Interviewer: A glycine, lacking any side chain in a helix it shares with two arginines, distinguishes this site on the DUF2511 domain-containing protein of Cellulomonas sp. PSBB021.

The target sequence is MFAAVAVLALTSCASESAPTDSISTNGKDLVAAKILEVWPLTVEEGLLECWPDQSVTFTVDDRIYAVNGRARGQLDEHADWADITDIALPGEGVNGSTLDLLDFVSYATNFC

The starting nanobody is EVQLVESGGGLVQAGGSLRLSCVASGIIIERKELAWYRQPPGNERDWVATIVRDVEEYADSVKGRFTVSRDNAKNTLYLQMNSLEPEDTATYYCWDFTAKIWGQGTLVTVSS

In silico complex, binder last:
Amino acid sequence: MFAAVAVLALTSCASESAPTDSISTNGKDLVAAKILEVWPLTVEEGLLECWPDQSVTFTVDDRIYAVNGRARGQLDEHADWADITDIALPGEGVNGSTLDLLDFVSYATNFC
Amino acid sequence: EVQLVESGGGLVQAGGSLRLSCVASGIIIERKELAWYRQPPGNERDWVATIVRDVEEYADSVKGRFTVSRDNAKNTLYLQMNSLEPEDTATYYCWDFTAKIWGQGTLVTVSS
């Protein structure tokens, strides 16, 4: 329990510092708001978080998924993170690819 | 069958510029989450840059010096590298997050 945070000389905030922003994210809400055309994940909702290094993660049932390129570039350093593609639905976009996941990744990246 | 083929590496003086290419077959790069990674001699691969839709992300060590882009007509991903430093010496790889494949890599050597 620390009353004098500045006295600790801020041994530098590691990548484990608190998120700078977070939002409970429900796929039906994003589709209803026309932010996404289709929800691209096998799960219906989760916690979208932005970290100080601008990594973006999506947490479902205590599983942490790296979403943007900065977060996914750190997977080797985070044994408890998985790639968001692990819970991606097969692509049902214009050409049958994973276009819907790309829109989610773009949305999430801009959340920061 | 998906293939990624990097090229454009070589020996360049510090302060110089180089453009890398990654020609893809079996996928349409416009519809993919693509990244550049690099592996310095004797070290692990490090994330460099990602492009998803219109969103570009860069590692802090290269931001402002490197630019990722793509040419959809040529199905080619590019990495423009400016103001090169000896620390940029590495084998550069392109990566498809969905297909989870690497190219063969192209060596960049930056002399002081």

Designer: All structures and binding effects here are computed, and none is measured.

Interviewer: Round 1 is R31N in CDR1, where the arginine rests on target Leu99. What happens?

Designer: It is predicted to bind worse. Asparagine still reaches Leu99, but binder Glu33 loses target Leu102, so the cost may be indirect.

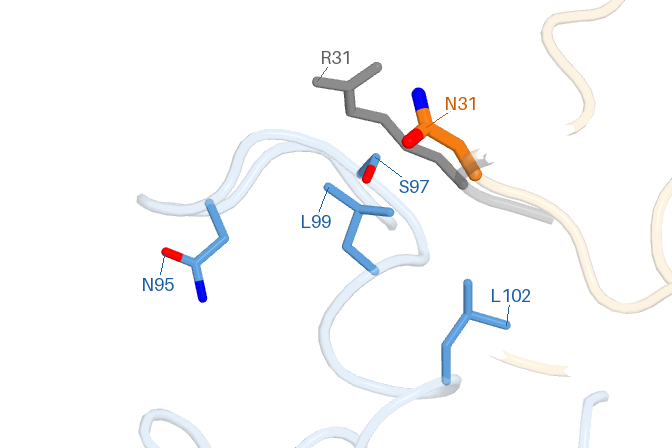
R31N, with the old side chain gray, the new one orange, and target residues including Leu99 and Leu102 blue. The close-ups each come from a single predicted structure, whose polar contacts are dashed; the description keeps to bonds found in a majority of the models.

Interviewer: What about V52T in CDR2? That valine lies against target Leu102 and Val105.

Designer: Computed binding goes down sharply, and no reliable pose emerges. Threonine has nearly valine's shape, so the likely problem is burying a hydroxyl against hydrocarbon, where it has no hydrogen-bond partner.

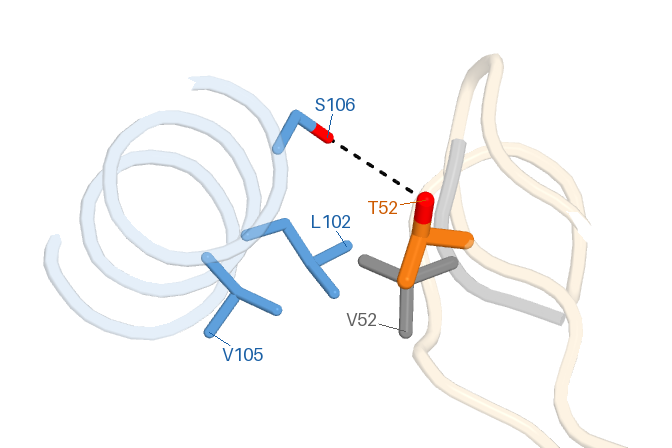
V52T beside target Leu102, Val105 and Ser106.

Interviewer: Round 3 is R31K/F97L/T98S. Binder Arg31 meets target Leu99, while in CDR3, Phe97 leans on target Arg72 and Thr98 grazes the surface.

Designer: A large predicted loss. Lys31 and Leu97 keep those partners, and Leu97 adds a backbone hydrogen bond to Arg72. Ser98 has no stable contact and binder Glu33 again loses target Leu102, but these changes hardly explain so large a drop.

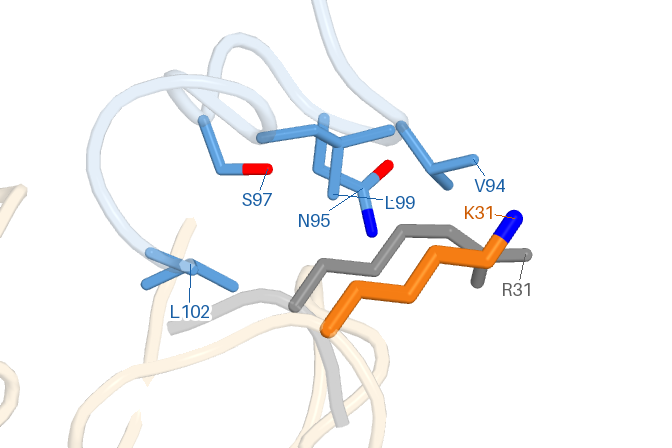
R31K near target Val94, Leu99 and Leu102.

Interviewer: And E30I/V52Y/R53W? Binder Glu30 brushes target Leu102, and Val52 sits on Leu102 and Val105. Binder Arg53 touches Leu102, hydrogen-bonds to the target's Leu99 backbone and pairs with its Asp103.

Designer: This is predicted to bind far worse, with no dependable placement. Two aromatics may crowd the helix, and tryptophan cannot replace a salt bridge.

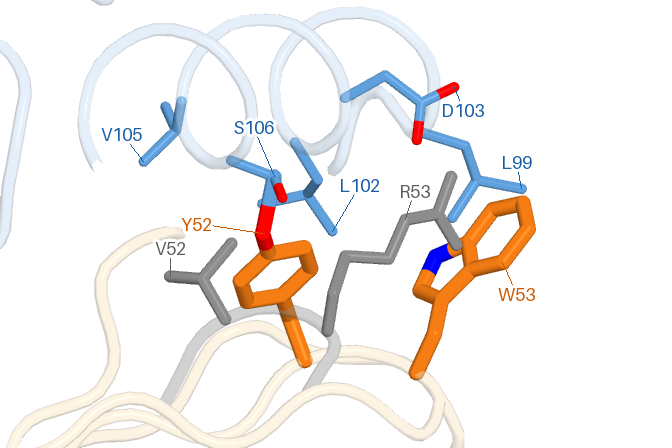
R53W and V52Y with target Leu102, Asp103 and Val105.

Interviewer: Round 5 is E57Y, still on the starting design. The glutamate hydrogen-bonds to the target's Asn68 and Gly69 backbone and touches its Thr109.

Designer: The substitution is expected to enhance affinity, giving a new running best. Tyrosine keeps those contacts, lies against target Arg70 and hydrogen-bonds to its backbone. A ring with a polar tip probably suits this spot by packing and bonding at once. The pose shifts: binder Glu33 trades its salt bridge with target Arg72 and its Leu102 contact for Asn68 and the Gly69 backbone.

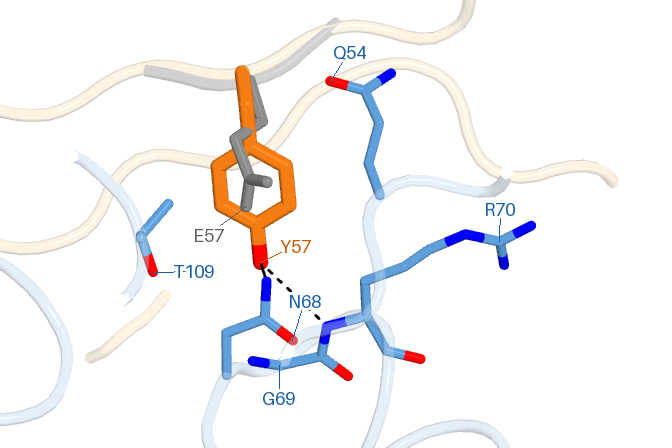
E57Y among target Asn68, Gly69, Arg70 and Thr109.

Interviewer: Then comes R31L/Y57E/F97Y. Besides that tyrosine, it replaces binder Arg31, on target Leu99, and binder Phe97, now over target Gly69 and Gly73.

Designer: Computed binding is about unchanged, so the running best stays. Glu57 loses target Arg70, the Glu33 salt bridge returns, Leu31 adds target Val94, and Tyr97 meets target Arg72. These gains may offset the reversal at 57.

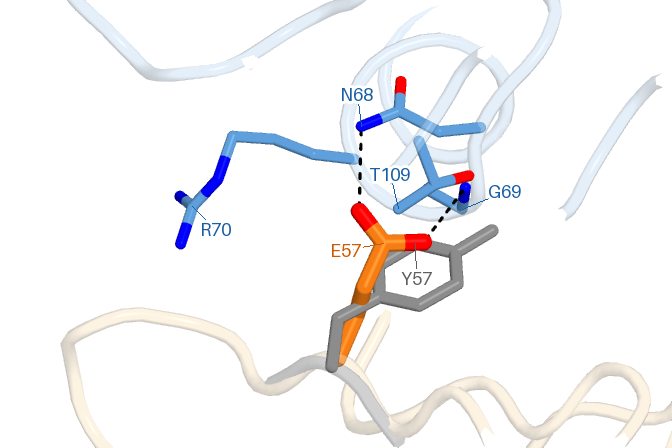
Y57E with target Asn68, Gly69, Arg70 and Thr109.

Interviewer: How does E33Q/Y58F/F97L fare? Binder Glu33 and Phe97 both contact target Gly69, and the backbone of binder Tyr58 hydrogen-bonds to target Gln54.

Designer: It is predicted to be very damaging. The nanobody docks differently, with Gln33 and Leu97 at target Trp39 and Phe58 at target Val94. Changing both partners of Gly69 together may undermine the earlier pose.

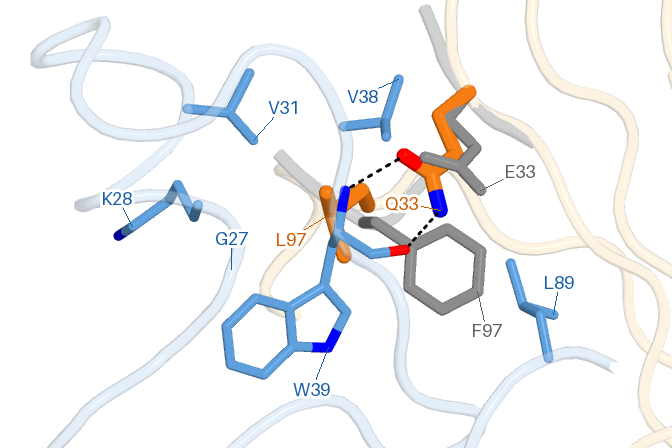
E33Q and F97L near target Gly27 and Trp39.

Interviewer: Round 8 is R31N/V55H/Y57T. Binder Arg31 touches target Leu99, Val55 fits against the target's Ser106, Thr109 and Asn110, and Tyr57 spans its Asn68 to Arg70.

Designer: Computed binding falls steeply. His55 gains hydrogen bonds to Thr109 and Asn110, but Asn31 and Thr57 scarcely reach the target. Threonine is probably too short to stand in for tyrosine.

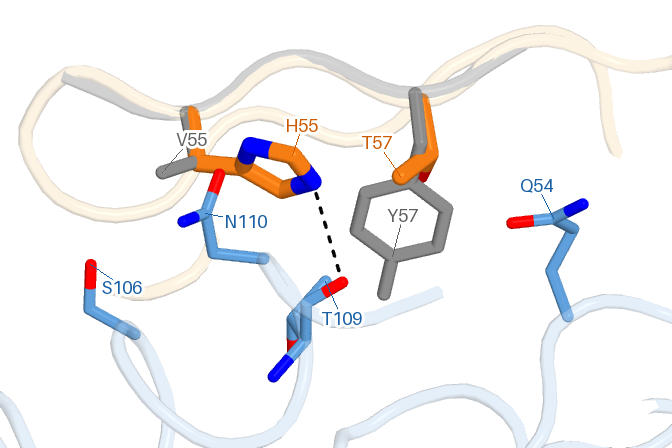
Y57T and V55H with target Gln54, Thr109 and Asn110.

Interviewer: What of V52S/R53I/D54Q? Binder Val52 contacts target Val105, Arg53 pairs with target Asp103, and Asp54 skims target Ser106.

Designer: It is expected to reduce affinity greatly, and its placement is uncertain. Plausibly the chemistry is inverted, with a polar group facing hydrocarbon and a hydrocarbon facing a charge.

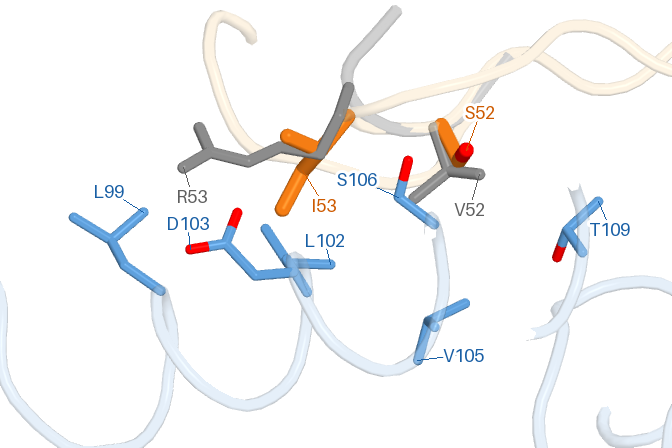
R53I and V52S laid onto the earlier pose, near target Leu102, Asp103 and Val105.

Interviewer: Round 10 is E33L/V52L/Y57R. The old residues touch target Gly69, Val105 and the Asn68 to Arg70 stretch, respectively.

Designer: The predicted loss is large. In a different pose, Leu33 meets target Asp29 and Ala33, Leu52 target Tyr107, and Arg57 target Lys34. Leucine's side chain cannot hydrogen-bond to Gly69, and target Arg70 might repel the new arginine.

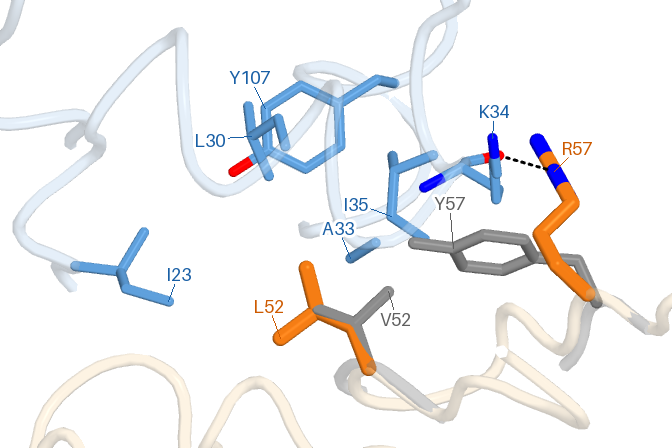
Y57R and V52L near target Lys34 and Tyr107.

Interviewer: And R31N/D54E/A59G? Binder Arg31 rests on target Leu99, while Asp54 and Ala59 only brush target Ser106 and Gln54.

Designer: That variant is predicted to bind much worse. Asn31 loses Leu99, Glu54 finds no lasting partner, and binder Phe97 leaves target Gly73. Glycine may also loosen CDR2, though the effects cannot be separated.

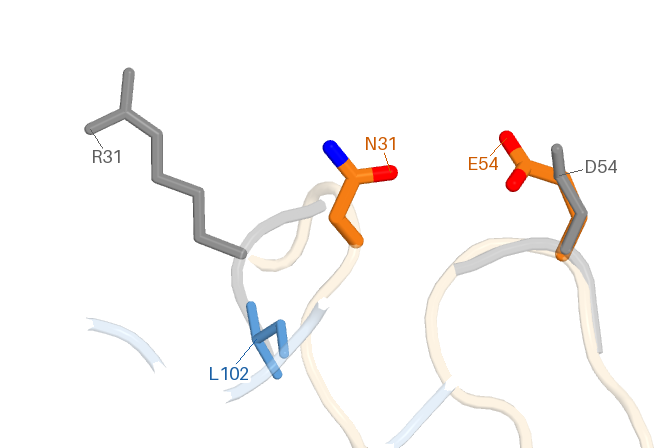
R31N and D54E with target Leu102.

Interviewer: Round 12 is E30N/K32H/F97V. Binder Glu30 and Lys32 graze target Leu102, and Phe97 covers target Gly69 and Gly73.

Designer: A predicted gain, and all three join the running best. Val97 sits against target Gly69 and Arg72, while Asn30 and His32 make little or no contact. Binder Trp95 now reaches target Gly73, and binder Thr98 target Ser97. The smaller valine may let its neighbours settle closer, although binder Lys100 approaches the similarly charged Arg72.

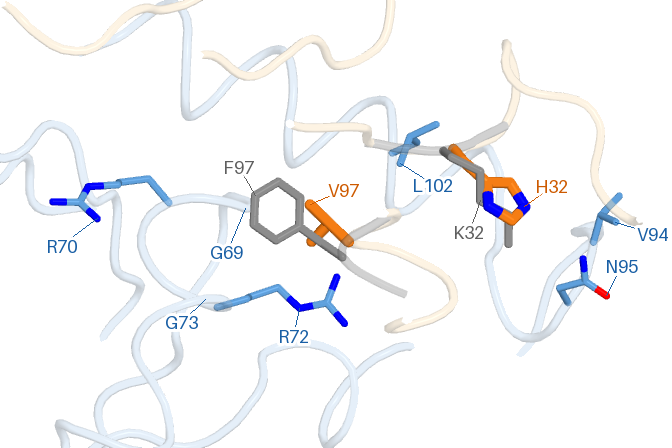
F97V and K32H with target Gly69, Arg72, Asn95 and Leu102.

Interviewer: From there, what does E33P/V97A/T98H do? Binder Glu33 bonds to the target's Gly69 backbone, and Val97 and Thr98 have the contacts you just described.

Designer: Computed binding goes far down, without a trustworthy pose. Proline removes the hydrogen-bonding side chain and constrains the backbone, while alanine may leave a gap.

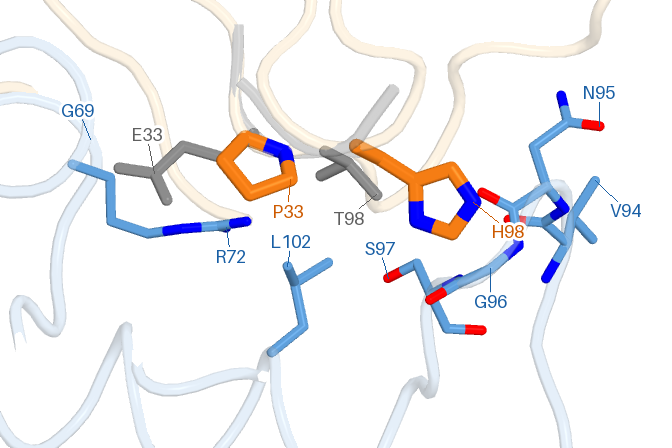
E33P and T98H laid onto the earlier pose, near target Gly69, Arg72 and Ser97.

Interviewer: Round 14 is I27V, at a CDR1 isoleucine that just reaches target Asn95.

Designer: It is expected to reduce affinity. Valine loses that faint contact, while binder Arg53 gains a hydrogen bond to the target's Leu99 backbone. The contacts offer no clear explanation.

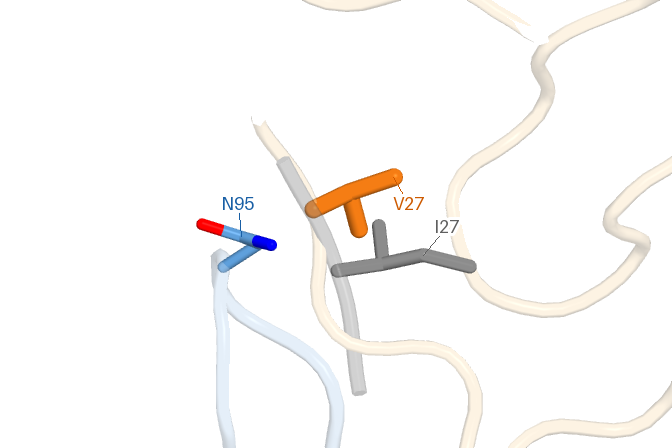
I27V near target Asn95.

Interviewer: What about I27A/R53Q/Y58R? Along with that isoleucine, it replaces binder Arg53, paired with target Asp103, and binder Tyr58, bonded to target Gln54.

Designer: It is predicted to be strongly damaging. The pose shifts, Gln53 moves to target Asn110, Ala27 and Arg58 lack stable partners, and binder Tyr57 loses its bonds to target Gly69 and Arg70. The salt bridge may help keep CDR2 aligned.

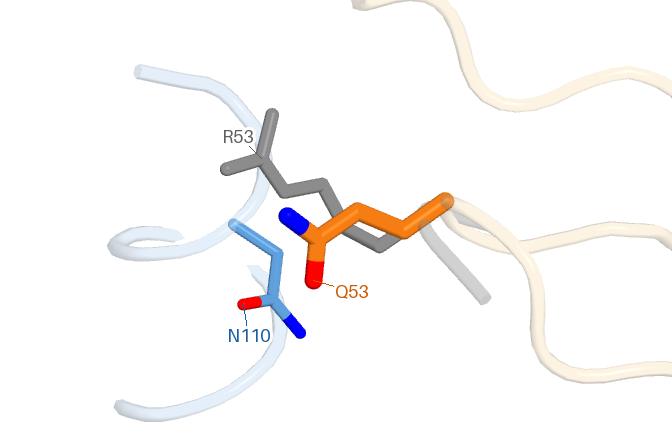
R53Q beside target Asn110.

Interviewer: Round 16 is R31L/V55I/Y57E. The outgoing residues contact target Leu99, the helix around Thr109, and Asn68 to Arg70, respectively.

Designer: A large predicted loss, with no convincing pose. R31L and Y57E were tolerated together in round 6, so the bulkier isoleucine or the different CDR1 and CDR3 surroundings could be responsible.

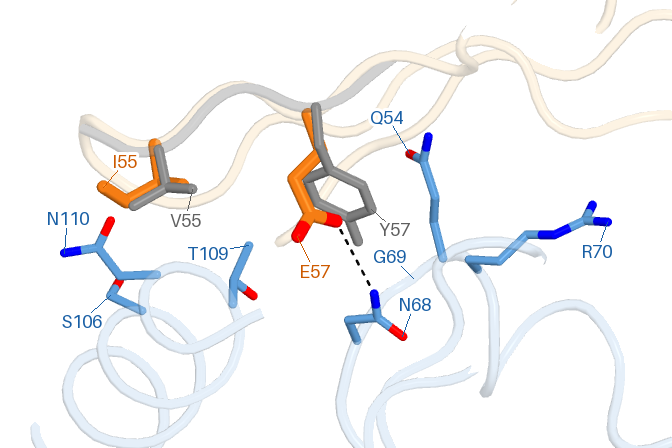
Y57E and V55I with target Asn68, Arg70, Thr109 and Asn110.

Interviewer: And R31N/Y57Q/Y58S? In order, the old residues touch target Leu99, Asn68 to Arg70, and Gln54.

Designer: It is predicted to bind far worse. Asn31 keeps Leu99, and Ser58 keeps the backbone bond. Gln57 still bonds to target Asn68 but loses Gly69 and Arg70, suggesting that a polar tip does not replace the ring.

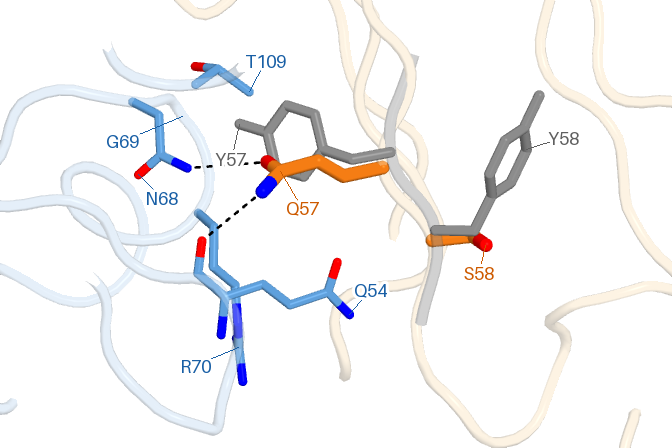
Y57Q and Y58S with target Gln54, Asn68 and Arg70.

Interviewer: Round 18 is I27P/E33N/V52R. Binder Ile27 skims target Asn95, Glu33 bonds to target Gly69, and Val52 lies on target Leu102 and Val105.

Designer: Expected affinity drops greatly, and the pose is unresolved. A long, charged arginine on that hydrophobic patch is a plausible cause, though the other substitutions may contribute.

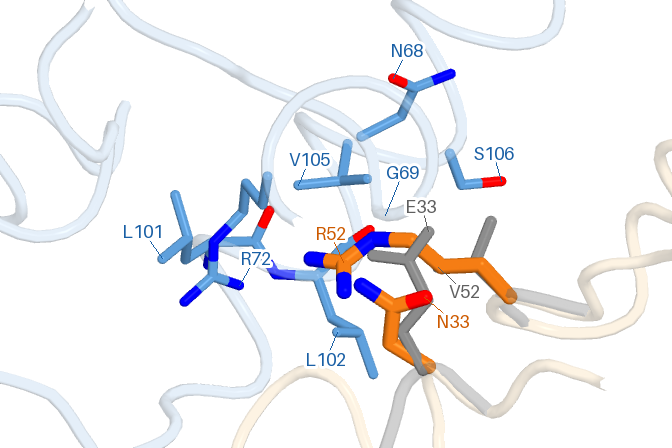
V52R and E33N laid onto the earlier pose, near target Gly69, Leu102 and Val105.

Interviewer: How about R31N/E56I/A99P? Binder Arg31 touches target Leu99, while Glu56 and Ala99 have no regular target partner.

Designer: The combination is predicted to be advantageous and becomes the running best. Asn31 keeps Leu99, Ile56 makes no stable contact, Pro99 grazes target Asn95, and binder Thr98 gains a hydrogen bond to target Arg72. Proline may shape CDR3 for that bond. R31N alone was a predicted loss on the starting design, so context seems to matter.

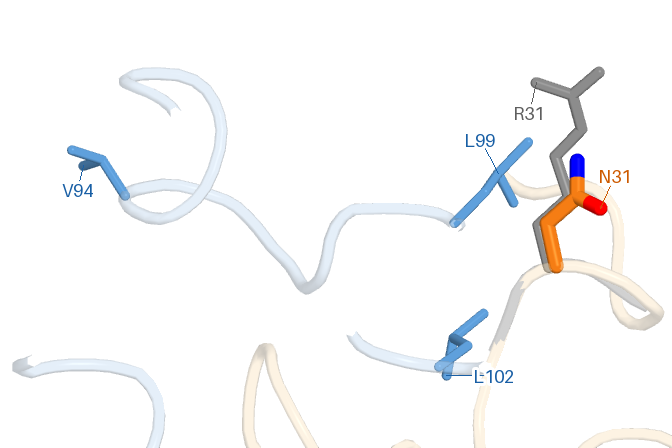
R31N with target Val94, Leu99 and Leu102.

Interviewer: Which design is best overall?

Designer: That one, carrying E30N/R31N/K32H/E56I/E57Y/F97V/A99P. It is predicted to bind far better than the start, with a confidently modelled interface.

Its sequence is EVQLVESGGGLVQAGGSLRLSCVASGIIINNHELAWYRQPPGNERDWVATIVRDVIYYADSVKGRFTVSRDNAKNTLYLQMNSLEPEDTATYYCWDVTPKIWGQGTLVTVSS

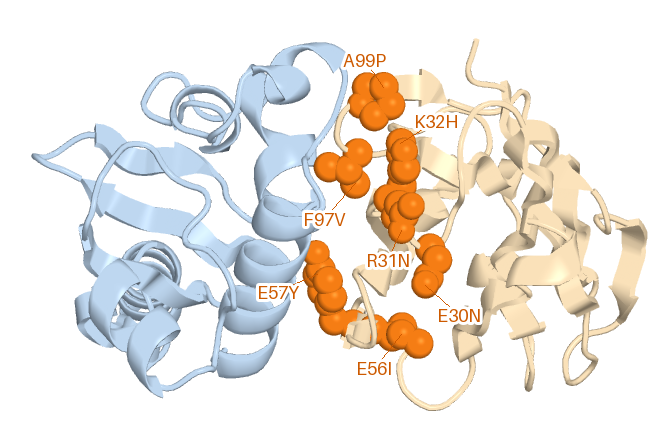
The final complex, with the target pale blue, the binder pale orange and side chains that differ from the start as orange spheres.

Interviewer: So what does this target want from a binder?

Designer: The predictions favor a CDR2 that combines compact hydrophobic side chains with well-placed polar ones. Binder Val52 fits target Leu102 and Val105, Arg53 supplies a positive charge for target Asp103, and Val55 sits by target Thr109. Binder Tyr57 offers both a ring and hydrogen bonds to target Asn68 through Arg70, and it is the only predicted gain isolated by a single substitution.

Around target Gly69 and Arg72, they favor hydrogen bonds from binder Glu33 and Thr98, with a modest hydrophobic residue such as Val97, though that evidence comes from combined substitutions. They disfavor even a small polar group at binder position 52, as well as shortening Ile27. Every combination that replaces binder Glu33, Val52 or Arg53 is predicted to bind far worse, so those are positions to preserve.